The surface that this nanobody covers on its target, a DUF1579 domain-containing protein from Nocardioides, is a set of strands bordered by loops, with a mix of aromatic, aliphatic and charged side chains. Every structure and effect described here is computed, and none is measured.

Target sequence: MVDLTALPPGLYRGTVSGEESGDCQCRIEVRRLTEHALSLDYEAVGLDGLQHVEHTIVTSSALHVTAGEFPDVVTFRMSATGQYVADGAPFPMEIHAGWDGGSLTWAWHWAVPGEDLREKSRATTRPVR

Starting nanobody: QLQLVESGGGLVQAGGSLRLSCTASGFSSLMGWFRQGPGKEREFVASITVVGGRTYYADSVKGRFTISRDNAKNTLYLQMNSLKSEDTAVYYCAATFDLFGNPRLSEKDVLYWGKGTRVTVSS

Predicted structure:
């Protein structure tokens, strides 16, 4: 089970890919907010400009996410199997995050109506420096 | 639940202009317009991403139609200029959810449809 509150603060860079999109450059800025919380500020840019902006407050048990596609904050809570599961979203959504000490992964899963939940995008990033 | 409400359809003479509007609420990442003319299958017209405002147009409308969006009002627009009789159709607002989606909106990927607004171009 990942503990994102242990992430080193700083800039992370990498790429993100998805089912229907080309590869994008990805930046995640990690900042310590309190002893109990970090912010993750996530931006993806492709050849045609800005494609995604997402801001998350990370606590030990939850991700509080806003994005351009969301009219309000969506809270994702850690499940027993290690995924962050959306609370109150209009359809099933999960964030699968990983940190191995050198690479931060951030993957969105959601379900199209009538289909099973599946990975839709995956960012793979590393700290700069 | 996302709801889409179109307006702005009507009768217009060839060479004229018309602006369609579509108001939306809820989660969306890619919005667009489709149209269905008499005796034809529904076809893509134009789309725009919610984030970044990236646009894509069908070849038949490039240079004549402009898609835009007012994010604060959650309102999608289609400015239609230099209208032709071939543009006569019911125009449907459409939306989908895909955080990193291509600005091209395929009909199979549409999650939400409006009820349509009729545009008639007279000669």

Residues are numbered sequentially along each chain, without an antibody numbering scheme. Each mutant is made from the best design so far and compared with it.

Does L99Y, in the binder's CDR3 loop, give the target a stronger partner than the starting design?

Prediction: No, an equivalent one. Binder Leu99 lies against the target's His52, Glu69, Trp108 and Trp110. Tyrosine keeps only His52 and Trp108, and the pose shifts, letting binder Asn102 hydrogen-bond to the backbone of target Glu20. Gains and losses may cancel, and leucine stays.

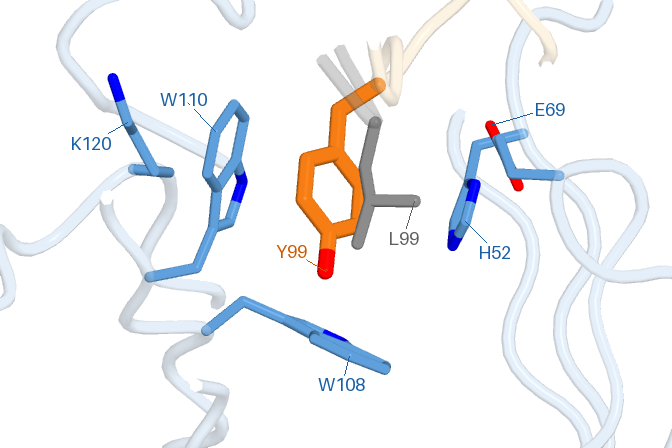
L99Y beside target His52, Glu69, Trp108 and Trp110, with the old side chain gray, the new one orange and target residues blue. Dashes in these pictures mark polar contacts in a single prediction; a bond that most other predictions lack is treated as absent in the text.

Is the F27L mutant, altered in CDR1, expected to be the better binder?

Prediction: No, it is comparable. Binder Phe27 rests on the target loop residues Phe70, Pro71 and Pro90, as well as Val74. Leucine keeps Phe70 and Pro90 and adds Phe91, so a smaller hydrophobic side chain seems adequate here. The swap is not kept.

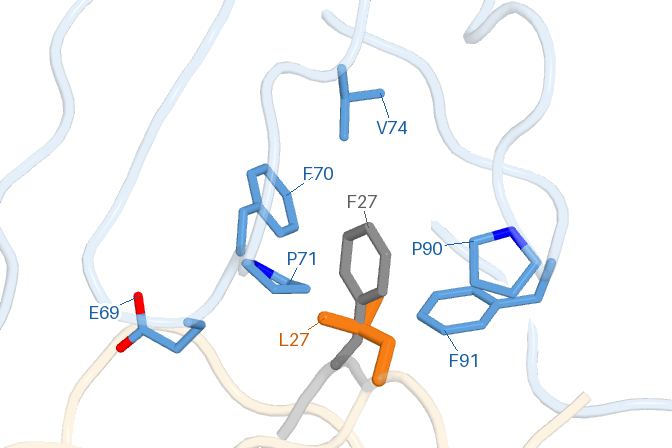
F27L with target Phe70, Pro71, Val74, Pro90 and Phe91.

In what direction, if any, would V51N in CDR2 move binding?

Prediction: Upward. Binder Val51 touches target Leu50, Gln51, His52 and Gly68, whereas asparagine makes no lasting contact. Elsewhere, the backbone of binder Leu99 gains hydrogen bonds to target Glu20 and His52, and binder Phe100 also meets Glu20. Releasing CDR2 may let CDR3 settle more favorably. V51N is carried forward.

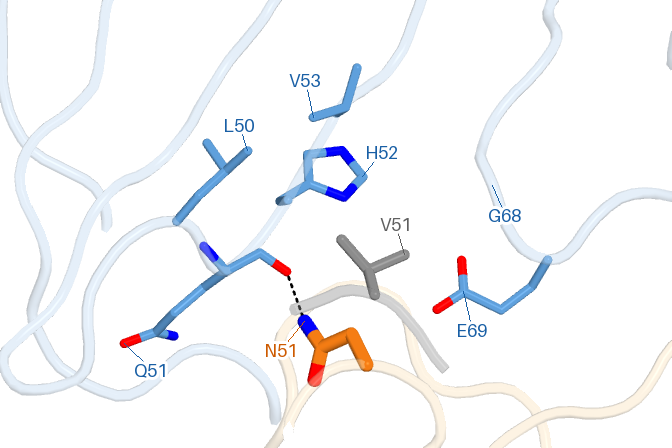
V51N with target Leu50, Gln51, His52 and Gly68.

Does V110I, late in CDR3, weaken the interaction?

Prediction: No, the interaction is essentially unaffected. Valine and isoleucine both only graze target Val112, so the extra carbon appears to find nothing useful to do. The binder keeps Val110.

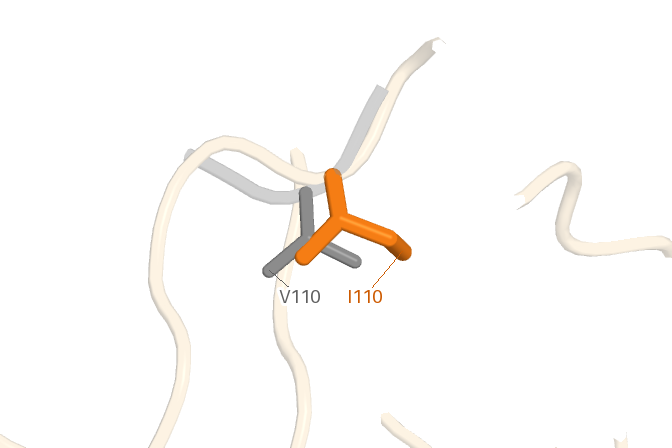
V110I, with no target residue near enough to be drawn.

True or false: D109L, in CDR3, would cost the nanobody some of its binding.

Prediction: True, binding is lost. Binder Asp109 forms salt bridges with target Arg118 and Lys120, though it also sits near the like-charged Glu19. Leucine trades these for nonpolar contact with target Glu19 and Trp110. The bridges seem worth more than the new packing and the relief from repulsion, so aspartate stays.

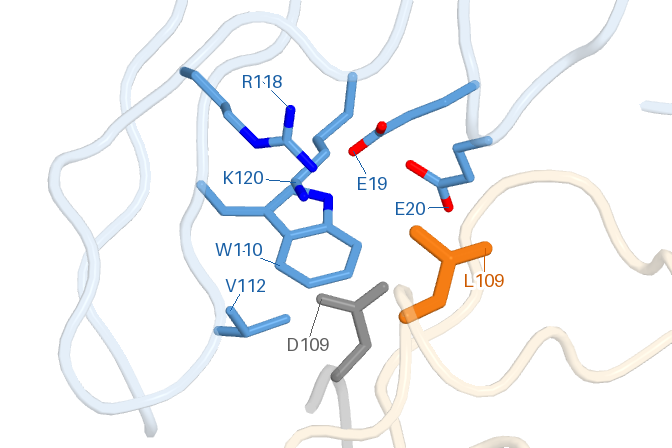
D109L with target Glu19, Trp110, Arg118 and Lys120.

Is the F97I mutant, changed early in CDR3, going to bind the target worse?

Prediction: Yes, worse. Binder Phe97 nestles among target Phe70, Phe91, Met93, Trp108 and Trp110. Isoleucine reaches only Phe91 and Trp110. It is still hydrophobic, but probably too short to fill a largely aromatic cluster that suits a broad, flat ring. Phenylalanine remains.

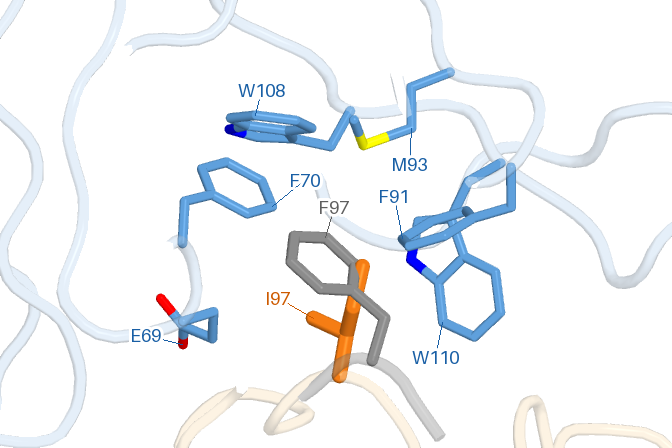
F97I with target Phe70, Phe91, Met93, Trp108 and Trp110.

Would D109Y give the target a stronger partner than the best design so far?

Prediction: No, a weaker one. Tyrosine hydrogen-bonds to target Glu19, replacing an unfavorable pairing of like charges, but it cannot form aspartate's salt bridges with target Arg118 and Lys120. Like the leucine mutant, this suggests that negative charge is what matters here. The swap is dropped.

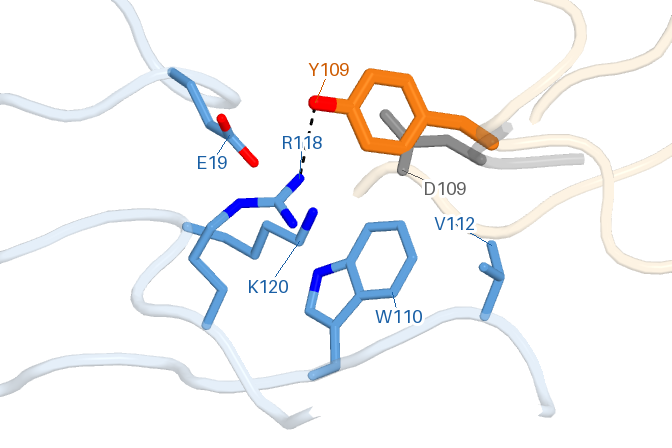
D109Y with target Glu19, Arg118 and Lys120.

Is the V110A mutant expected to be the better binder?

Prediction: No, it is worse. Alanine skims target Val112 much as valine does, so the contacts do not explain the result. Since isoleucine is tolerated, some bulk at binder position 110 may help support the shape of CDR3. Valine is retained.

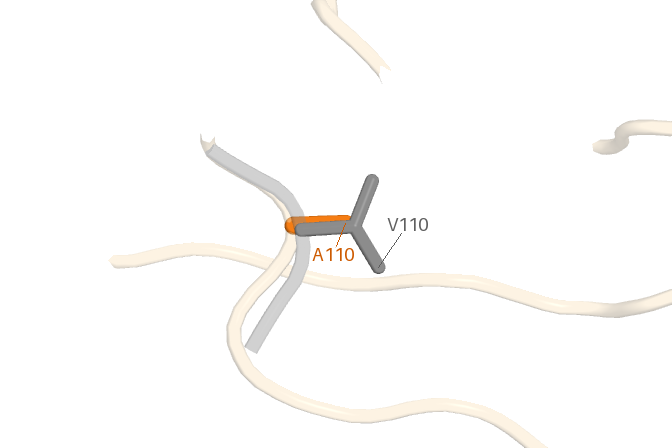
V110A, with no target residue within drawing range.

Which way, if at all, would F27L move binding now that V51N is in place?

Prediction: Neither way; it stays put. In this background binder Phe27 touches target Glu69, Pro71 and Pro90, and leucine keeps only Pro71. Shedding those contacts at no evident cost suggests that the ring contributes little. The best design so far is unchanged.

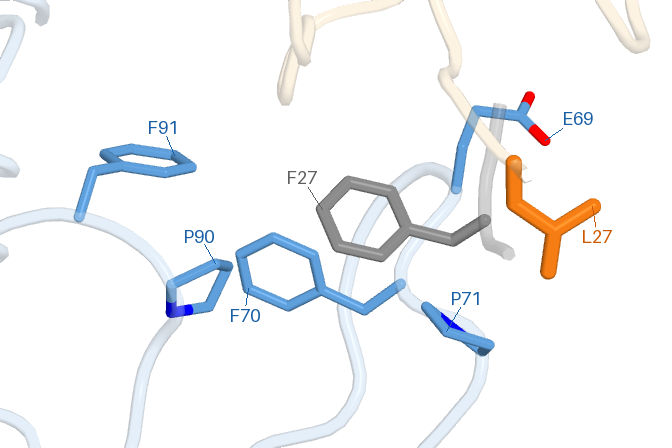
F27L with target Glu69, Pro71 and Pro90.

Does K108R, in CDR3, weaken the interaction between binder and target?

Prediction: No, the interaction tightens. Binder Lys108 lies near target Arg118, another positive charge. Arginine has the same drawback but also rests against Arg118, while binder Asp109 gains contact with target Trp110. Flat guanidinium groups can stack despite their like charges, which may account for the gain. K108R joins V51N.

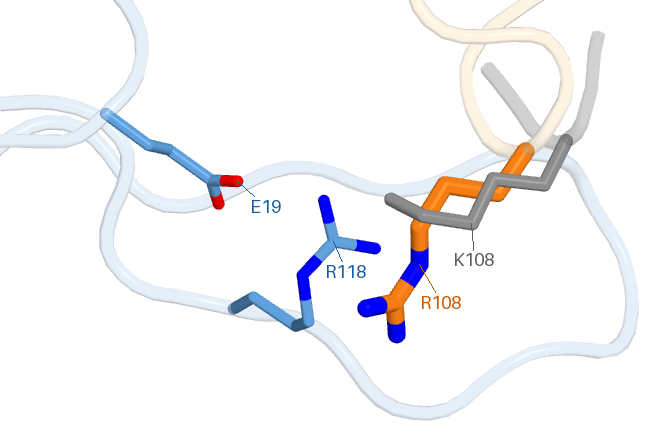
K108R with target Glu19 and Arg118.

True or false: L99Y, on top of V51N and K108R, would cost some binding.

Prediction: True, binding is lost. Binder Leu99 now touches target His52 and Trp108, and its backbone hydrogen-bonds to Glu20 and His52. Tyrosine keeps Trp108 and forms a hydrogen bond to target Ser121, but the backbone bonds disappear. The starting design does not have those bonds to lose, which may be why the same swap is neutral there. Leucine stays.

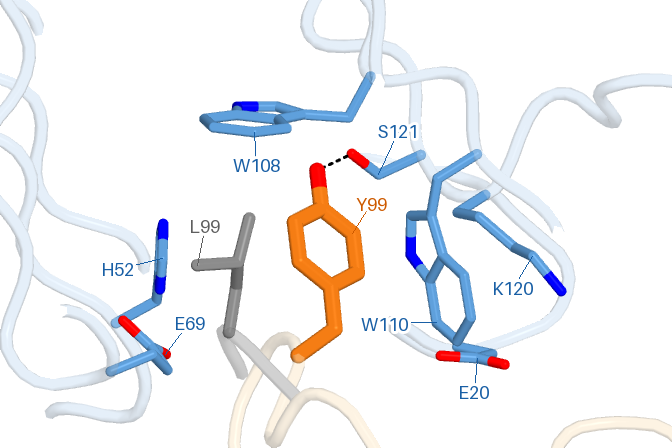
L99Y with target Glu20, His52, Trp108 and Ser121.

Is the T96S mutant, altered at the base of CDR3, going to bind worse?

Prediction: No, better. Threonine and serine each only brush target Trp110, and the differences lie elsewhere. Binder Leu99 gains contact with target Glu69, and binder Asn102 with target Leu50, while binder Arg54 exchanges a salt bridge with target Asp48 for contact with Gly49. Removing a methyl group may let the loop seat more comfortably. T96S is carried forward.

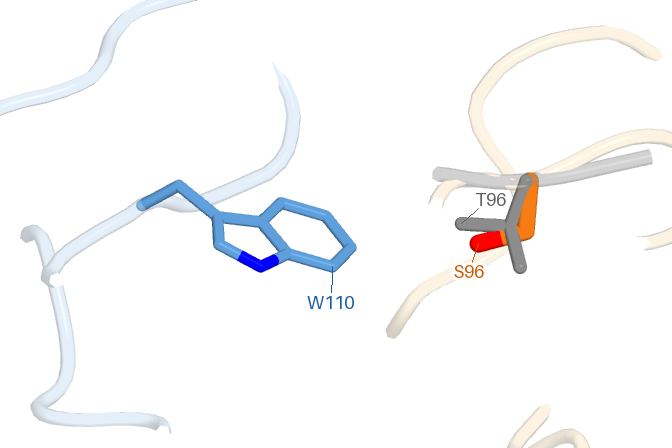
T96S with target Trp110.

In what direction, if any, would F97S move binding?

Prediction: Downward, by a large margin. Binder Phe97 fits against target Phe70, Phe91, Met93 and Trp110, while serine makes only glancing contact with Glu69, Phe91 and Trp110. Binder Leu99 also loses its backbone hydrogen bond to target Glu20. A small polar side chain probably leaves the hydrophobic cluster even emptier than isoleucine does. The swap is discarded.

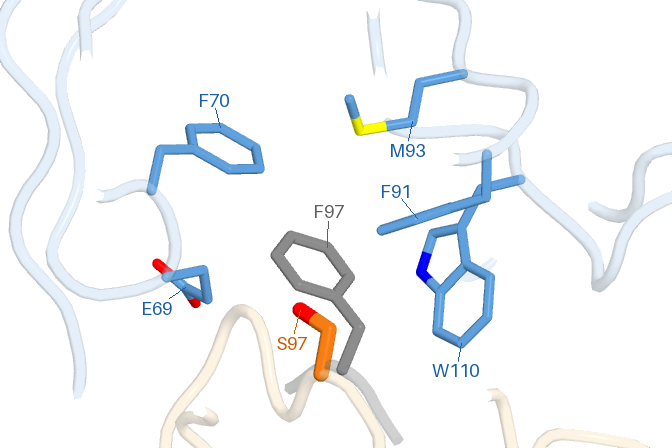
F97S with target Phe70, Phe91, Met93 and Trp110.

Does F100R, in CDR3, weaken the interaction?

Prediction: Yes, it weakens it greatly. Binder Phe100 is surrounded by target Val16, Glu20, Ser21, Ala44, His52 and Ser121, and its backbone hydrogen-bonds to that of Gln51. Arginine retains only Val16, and the bond from binder Leu99 to target Glu20 goes too. A flexible, charged side chain seems a poor fit for this mostly uncharged pocket, so Phe100 remains.

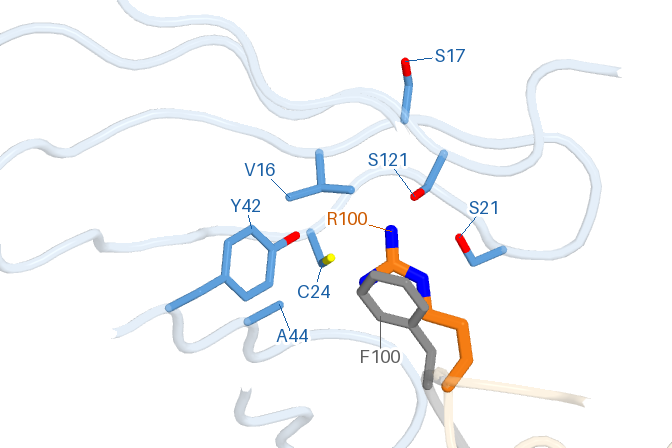
F100R with target Val16, Ser21, Tyr42, Ala44 and Ser121.

Does D98S, in CDR3, give the target a stronger partner than the best design so far?

Prediction: No, a weaker one. Binder Asp98 sits near the like-charged target Glu20, and serine hydrogen-bonds to it instead, which looks favorable locally. However, binder Phe100 loses its backbone bond to target Gln51, and binder Leu99 loses contact with target Glu69. Aspartate may help hold its neighbors in position, and it is kept.

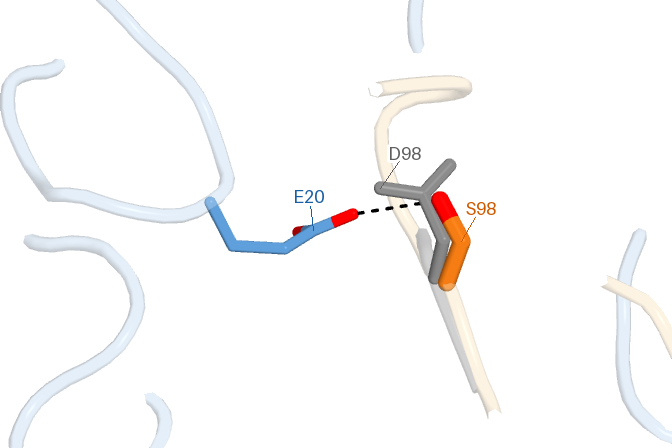
D98S with target Glu20.

Is the D98I mutant expected to be the better binder?

Prediction: No, it is worse. Isoleucine removes the like-charge pairing and lies against target Glu20, yet the neighboring contacts with target Gln51 and Glu69 are lost again. That polar and nonpolar replacements share these losses supports a role for Asp98 in shaping the loop. The swap is not adopted.

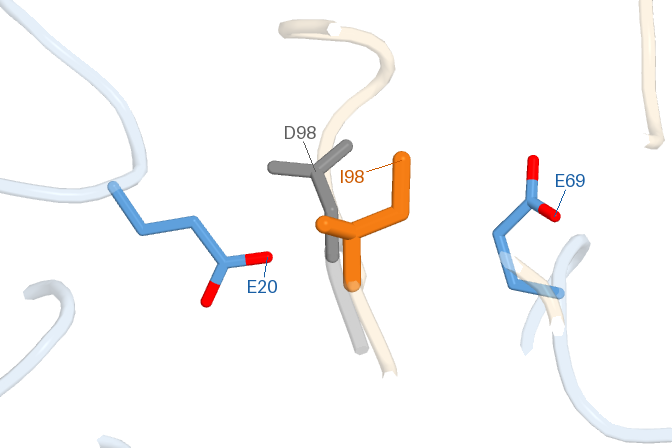
D98I with target Glu20 and Glu69.

The best design overall combines V51N, T96S and K108R. It is predicted to bind far better than the start, and its modelled interface carries moderate confidence.

Final nanobody: QLQLVESGGGLVQAGGSLRLSCTASGFSSLMGWFRQGPGKEREFVASITVNGGRTYYADSVKGRFTISRDNAKNTLYLQMNSLKSEDTAVYYCAASFDLFGNPRLSERDVLYWGKGTRVTVSS

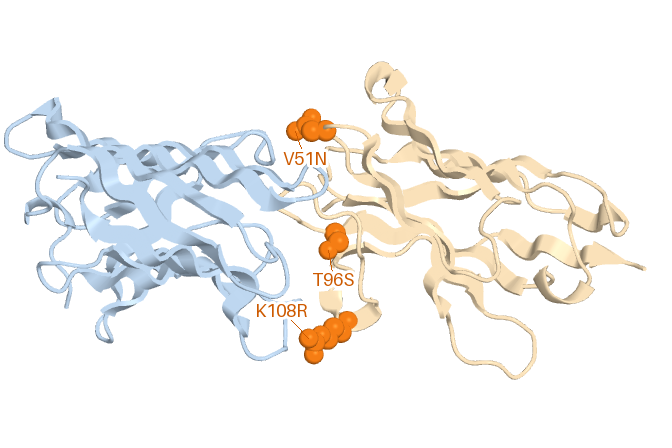
The whole final complex, with the target pale blue, the binder pale orange and the side chains from V51N, T96S and K108R as orange spheres.

Against this target, the predictions favor an interface carried by CDR3. Phenylalanine suits binder position 97, facing target Phe70, Phe91, Met93 and Trp110, and also position 100, facing target Val16, Ala44 and His52. Leucine is preferred at 99, where its backbone bonds to target Glu20 and His52. Binder Asp109 supplies the negative charge for target Arg118 and Lys120, and arginine does better than lysine next door at 108.

Positions that hardly meet the target also count: the predictions favor asparagine at binder position 51, serine at 96 and valine or isoleucine at 110. Position 27 accepts phenylalanine or leucine. The changes to avoid, by the same predictions, are shrinking binder Phe97 or Val110, putting arginine at 100, neutralizing Asp109, and disturbing the CDR3 backbone hydrogen bonds, even when a swap such as removing Asp98 relieves an apparent charge clash.